# Side-chain chemistry of a minibinder against an SMI1/KNR4 family protein

A surface that mixes carboxylates, aromatic rings and exposed backbone poses a chemical problem: a binder must cover nonpolar groups while compensating polar ones for the water they lose. The site considered here, on an SMI1/KNR4 family protein from Phenylobacterium sp., presents this mixture to a 74-residue minibinder. None of the binders has been made or assayed, and all structures and outcomes are computed.

Target sequence: MSRRRLRLARRSVAREPIEAELGTALPQDYKDFVRIYDEGEFMEFLGIHVPACRSPHVRFEAEVHAVQKALLDDEGLAYPLWPNPGGLIVFGKTDFGDYLFWLPHGPPENWRVVVWGRGLQKFETFDRDLTEFLAGLATGEILPEDFPEGMLPCDHLFRPSSEFPSATILPSVDAAK

Starting binder: MLRELGRRRSGEADSSRPDQFPPVVQQALEAAPDADAWSGIAQTPSGKLYQVRVWRDPDGPPTRWRYDLARLRR

A model of the two together, with the target as the first chain:
Amino acid sequence: MSRRRLRLARRSVAREPIEAELGTALPQDYKDFVRIYDEGEFMEFLGIHVPACRSPHVRFEAEVHAVQKALLDDEGLAYPLWPNPGGLIVFGKTDFGDYLFWLPHGPPENWRVVVWGRGLQKFETFDRDLTEFLAGLATGEILPEDFPEGMLPCDHLFRPSSEFPSATILPSVDAAK
Amino acid sequence: MLRELGRRRSGEADSSRPDQFPPVVQQALEAAPDADAWSGIAQTPSGKLYQVRVWRDPDGPPTRWRYDLARLRR
Repeated sequence: MSRRRLRLARRSVAREPIEAELGTALPQDYKDFVRIYDEGEFMEFLGIHVPACRSPHVRFEAEVHAVQKALLDDEGLAYPLWPNPGGLIVFGKTDFGDYLFWLPHGPPENWRVVVWGRGLQKFETFDRDLTEFLAGLATGEILPEDFPEGMLPCDHLFRPSSEFPSATILPSVDAAK
Repeated sequence: MLRELGRRRSGEADSSRPDQFPPVVQQALEAAPDADAWSGIAQTPSGKLYQVRVWRDPDGPPTRWRYDLARLRR
């Protein structure tokens, strides 16, 4: 164990670099989820961001800043975004550019999920923590308005990124010609 | 034959802000260098197929693009 890690353990709540940057601990169910599952894809369309992961477009540290740029110029945001006081903290996104956030009110174990749908450009709040939200998606109990219909039953509830092939753009007819 | 699953999803973003596009849409824009519109099939890293359409917003600034996506199944 390096001397640097020992000296940086001055605050048990913000021991991880991302927690220090955010100014708060993250929910334990999220930490358990990312420890068990790592990088991958939930229900074939949803990525949960992972701290310090190899892929920058699902790296928690990168995405918490990127969402500001992606949404700051959108008119009509009903919620502030981190680092504004009480601002939403992004933790996931879909293939369609929807975002999943925590509403960081109270202790991290009480944080609720908020979805921003890219198509409707609307926030939708859920009285669910991360674990309850994902379970609700997987059982079909929950379907945010902007999420894809017809994803259940899915072939894989979770697929690790290590199983992914490289992305490819397939040839097609130019419909706009 | 590929078929669409669920409803199509749409959005818009400025081409000077590539971080505002879903990755498959960003790839589609990069593949269509000289067109005002493009339509094609993109594959995600996990192997999923999407019909992607992008077109320049006729009512917006010159850099404004609109897009839609539809999930496809083999």

Each round edits the working design, the best binder so far, and its edits are carried forward only if they rank better.

## Round 1

With glutamate in place of Arg9, lysine in place of Pro22 and alanine in place of Ser39, the ranking is essentially unchanged. Strand position 9 loses its salt bridge to target Asp98, both it and loop position 22 leave target Phe96, and strand position 39 releases target Ser172. The binder shifts and finds new contacts, including target Pro165 and Ala167, which may compensate.

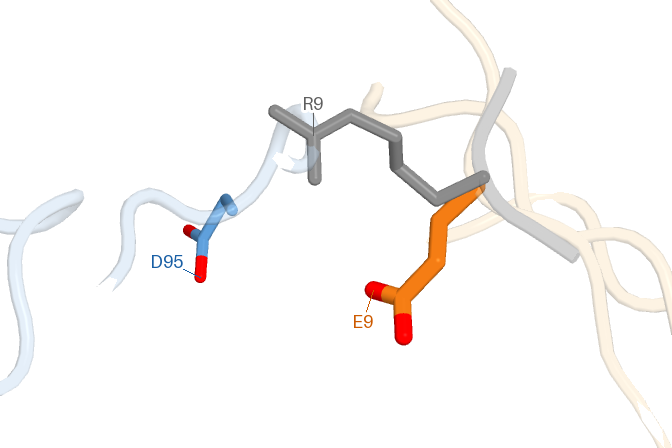
Glutamate in place of Arg9 near target Asp95, with the old binder overlaid on the new pose, the old side chain gray, the new orange and the target blue. These views use one predicted model apiece and draw its polar contacts as dashes; the discussion ignores those that don't recur across predictions.

## Round 2

Leucine in place of Ile41 ranks about the same. The second-strand isoleucine packs against target Leu170 and pairs with its backbone, whereas leucine only grazes it, suggesting that these contacts are dispensable here.

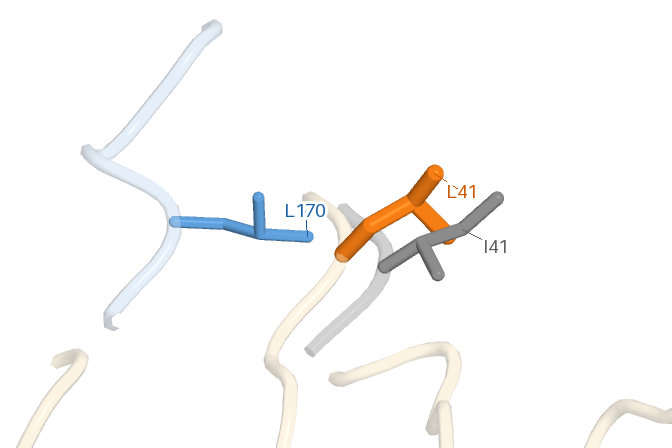
Leucine in place of Ile41, beside target Leu170.

## Round 3

Serine in place of Ala37 leaves the modelled interaction much as it is. Either second-strand residue merely brushes target Ala176, and the added hydroxyl finds no steady partner on the target.

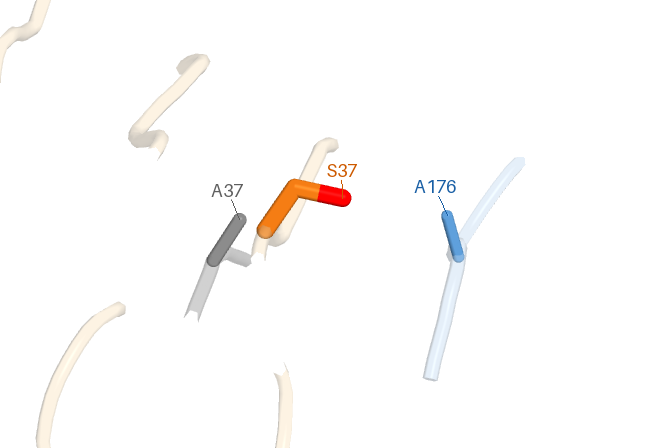
Serine in place of Ala37, near target Ala176.

## Round 4

With glutamine in place of Phe21, the modelled interface improves, and the edit is kept. The loop phenylalanine has no lasting target contact, while glutamine lightly touches target Arg118. Binder Arg71 also gains a hydrogen bond to the backbone of target Glu44, so the benefit may be indirect.

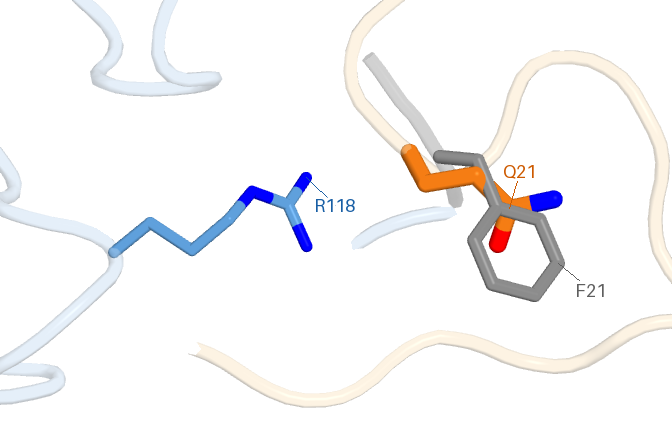
Glutamine in place of Phe21, near target Arg118.

## Round 5

Phenylalanine in place of Arg7, arginine in place of Trp38 and tyrosine in place of Thr44 are predicted to strengthen binding greatly. All three enter the working design.

Loop position 7 trades a salt bridge with target Asp146 for packing against target Phe45, Phe96, Pro148, Gly150 and Met151, a largely nonpolar patch suited to an aromatic ring. On the second strand, Tyr44 rests against target Asp95 and Pro171, where threonine only skims target Ala167, while position 38 gives up its packing on target Ile169. Burial of the new rings plausibly drives the gain, but the pose shifts and no edit is isolated.

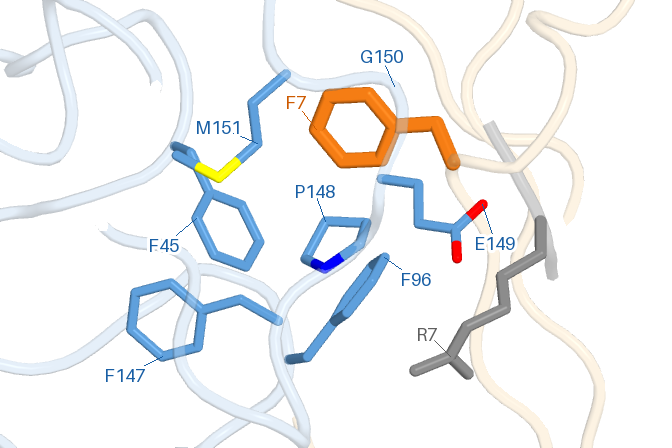
Phenylalanine in place of Arg7, among target Phe45, Phe96, Pro148 and Met151.

## Round 6

Glutamine in place of Arg17 and proline in place of Gln20 rank worse. Loop position 17 holds no steady target contact in either form. Proline keeps the backbone hydrogen bond to target Arg118 but lacks glutamine's bond to the backbone of target Ala70. That loss or a stiffer loop could contribute.

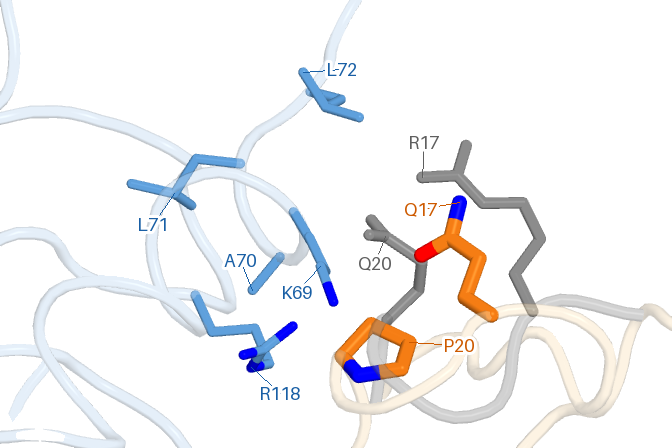
Proline in place of Gln20 and glutamine in place of Arg17, with target Lys69, Ala70 and Arg118.

## Round 7

With asparagine in place of Asp19 and lysine in place of Tyr44, the modelled interface deteriorates sharply. Loop position 19 still packs against target Ala70 and adds a backbone bond to target Arg118. Lysine, however, loses the ring's packing against target Asp95 and Pro171, the likelier source of the penalty.

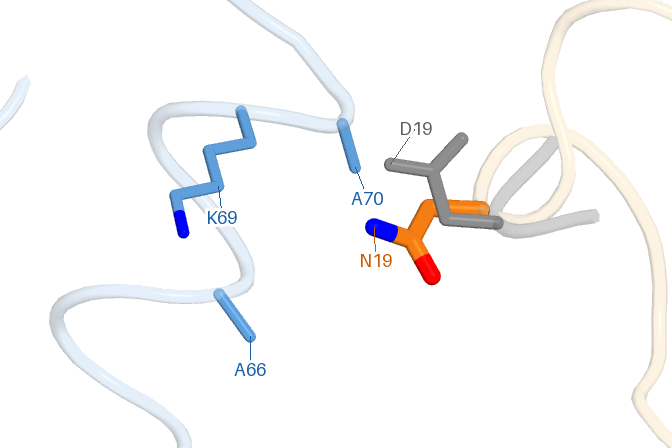
Asparagine in place of Asp19, near target Ala66, Lys69 and Ala70.

## Round 8

Valine in place of Ala31 is predicted to destabilize the complex substantially. Neither helix residue steadily touches the target, so direct contacts do not explain this. A branched side chain may disturb the binder's own helix or packing.

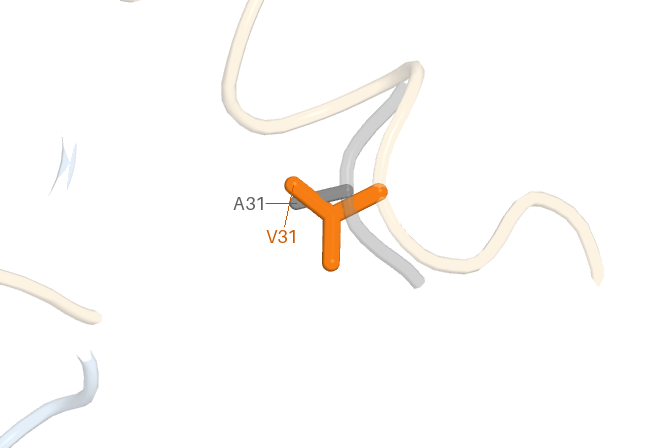
Valine in place of Ala31, with the old binder overlaid on the new pose and no target residue close enough to draw.

## Round 9

Arginine in place of Leu5, lysine in place of Arg38 and lysine in place of Ser46 make the modelled interaction far weaker. Positions 5 and 38 are marginal before and after. The loop serine hydrogen-bonds to target Glu41 and Arg159 and lies against target Phe164, whereas lysine reaches target Glu39 and Ser161. The binder moves and its Phe7 leaves target Phe96, perhaps because the longer side chain cannot fit where serine sits.

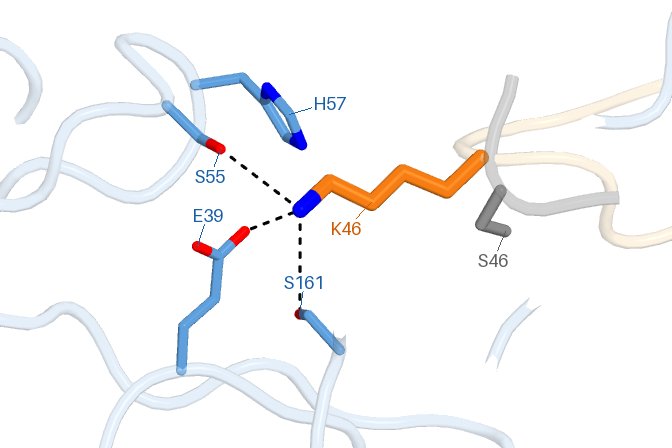
Lysine in place of Ser46 near target Glu39 and Ser161, with the old binder overlaid on the new pose.

## Round 10

Phenylalanine in place of Ala42 ranks worse. The second-strand alanine scarcely meets the target, while the ring packs against target Pro171 and Val173. Yet binder Arg9 loses target Gly119 and binder Pro45 loses target Phe164, suggesting that the bulk is accommodated at a cost elsewhere.

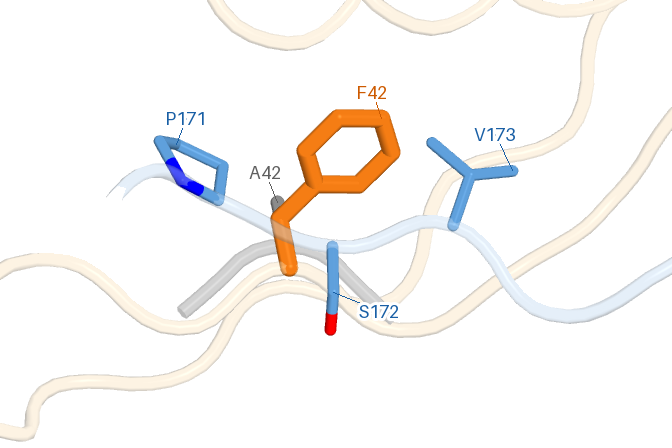
Phenylalanine in place of Ala42, beside target Pro171, Ser172 and Val173.

## Round 11

Tryptophan in place of Asp19 and aspartate in place of Gln20 leave predicted binding about level. Tryptophan retains packing on target Ala70 and adds packing and a hydrogen bond at target Lys69. Aspartate exchanges the bond to target Ala70 for a salt bridge with target Arg118, so gains and losses may cancel.

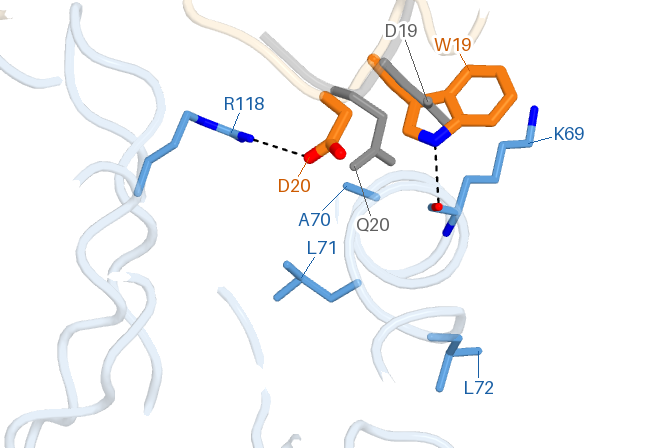
Aspartate in place of Gln20 and tryptophan in place of Asp19, with target Lys69, Ala70 and Arg118.

## Round 12

Glycine in place of Ala42 ranks far worse. The variant cannot be placed reliably on the target, so its contacts are unknown. Since alanine only brushes target Ser172 and Val173, glycine's flexibility may be unsettling the strand itself.

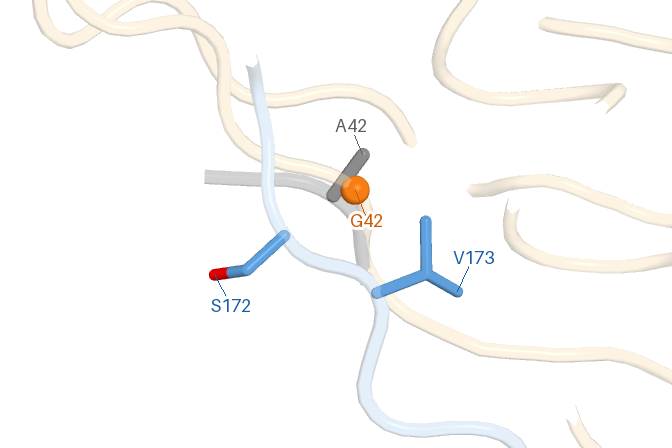
Glycine in place of Ala42, overlaid on the earlier pose near target Ser172 and Val173.

## Round 13

Tyrosine in place of Gly6 and arginine in place of Lys48 are predicted to weaken binding markedly. Loop position 6 swaps backbone pairing with target Glu149 for packing on target Gly150. On the third strand, arginine preserves the salt bridges to target Glu41 and Asp95 but loses the bond to the backbone of target Glu44. Either edit could be responsible.

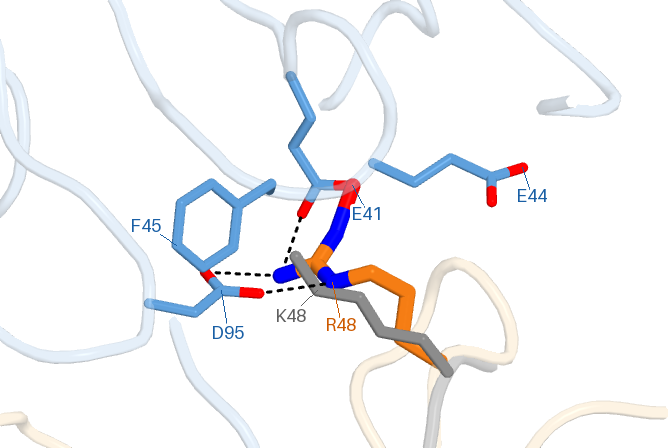
Arginine in place of Lys48, among target Glu41, Glu44, Phe45 and Asp95.

## Round 14

With leucine in place of Ala42 and threonine in place of Tyr44, the modelled interaction gets much weaker. Leucine finds no lasting target partner, and threonine forfeits the packing against target Asp95 and Pro171. The pose shifts, and binder Arg9 loses its salt bridge to target Asp98. This fits a role for the tyrosine, though leucine may also be costly.

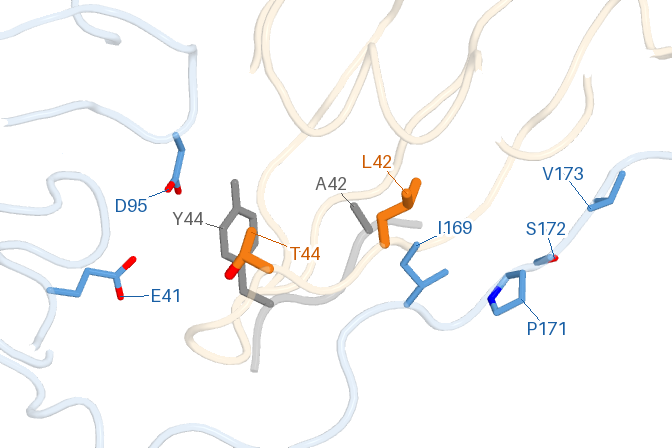
Threonine in place of Tyr44 and leucine in place of Ala42, with target Asp95, Pro171 and Val173.

## Round 15

Glutamate in place of Gln27 is predicted to destabilize the complex. The helix glutamine hydrogen-bonds to the backbone of target Pro171, whereas glutamate only skims the neighboring loop. A carboxylate cannot donate a hydrogen bond to a carbonyl, which probably explains the loss.

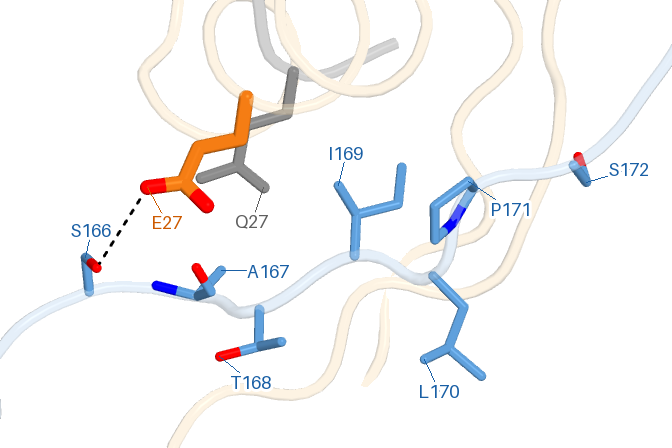
Glutamate in place of Gln27, alongside target Ser166 through Ser172.

## Round 16

With proline in place of Ile41, the modelled interface deteriorates severely. Both residues touch the target only lightly, around its Ser172, but binder Phe7, Arg9 and Pro45 each lose packing, despite new polar contacts elsewhere. Proline lacks an amide hydrogen and restricts the backbone, so it may distort the strand as leucine would not.

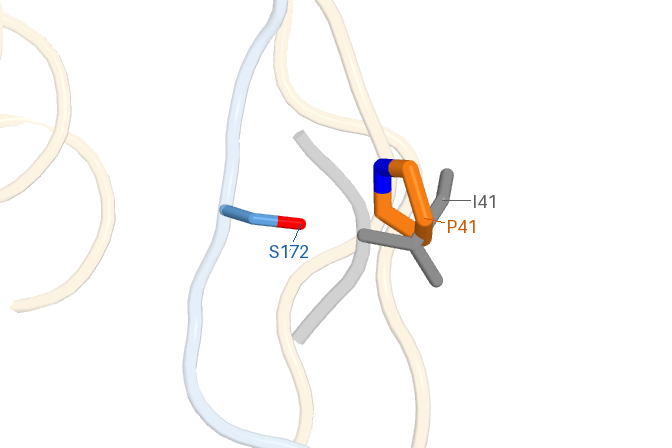
Proline in place of Ile41, near target Ser172.

## Round 17

Proline in place of Gly6 and glutamate in place of Pro23 make the modelled interaction stronger, and both are kept. Position 6 loses its backbone bond to target Glu149, while helix position 23 moves from grazing target Asp95 to grazing target Pro171. These contacts do not explain the gain, which may reflect altered backbone preferences.

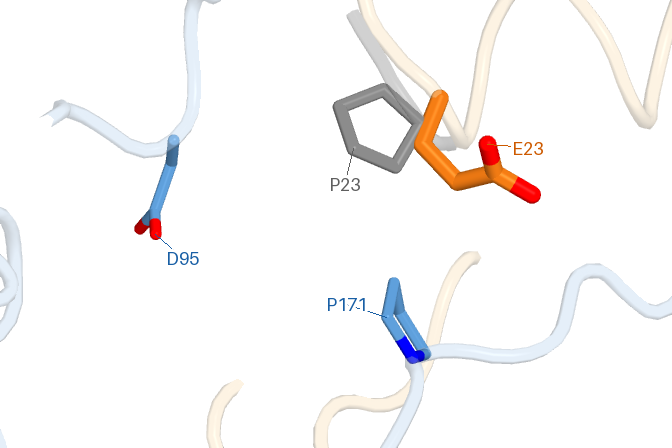
Glutamate in place of Pro23, with target Asp95 and Pro171.

## Round 18

Phenylalanine in place of Ala42, now in the updated working design, again ranks worse. The ring replaces alanine's slight contacts with packing on target Ile169 and Pro171, and new backbone bonds appear elsewhere. The added contacts leave the penalty unexplained, although strain from the bulk is possible.

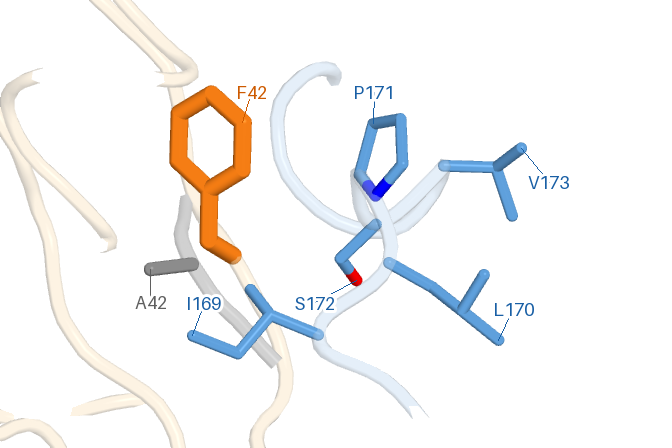
Phenylalanine in place of Ala42, alongside target Ile169 through Val173.

## What the target asks of a binder

The best design is that of round 17, which ranks far better than the start and has a confidently predicted interface. It carries Pro6, Phe7, Gln21, Glu23, Arg38 and Tyr44.

Final binder: MLRELPFRRSGEADSSRPDQQPEVVQQALEAAPDADARSGIAQYPSGKLYQVRVWRDPDGPPTRWRYDLARLRR

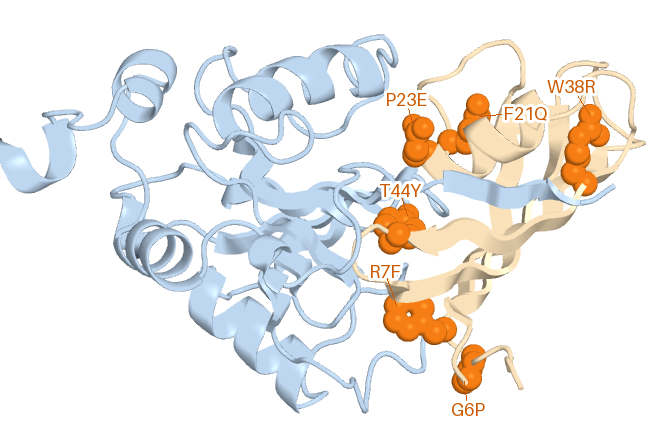
The final complex, with the target pale blue, the binder pale orange and side chains that differ from the start as orange spheres.

The predictions favor aromatic rings at binder positions 7 and 44, one in the nonpolar patch around target Phe45 and Phe96, the other against target Asp95 and Pro171, although neither is varied alone. Binder Pro22, Tyr50 and Leu69 also cover target Phe96. Basic side chains meet the surrounding acids: binder Lys48 pairs with target Glu41 and Asp95, binder Arg9 with target Asp98 and Asp146, and binder Arg71 and Arg73 with target Glu44.

Binder positions 39, 41 and 43 pair through their backbones with the target strand from Ser172 to Ala176. Around this pairing, the models favor alanine at binder positions 31 and 42, a hydrogen-bond donor at 27 and, less certainly, a small polar residue at 46. They disfavor proline at 41, glycine or bulk at 42, valine at 31 and a carboxylate at 27, even where such an edit adds contacts.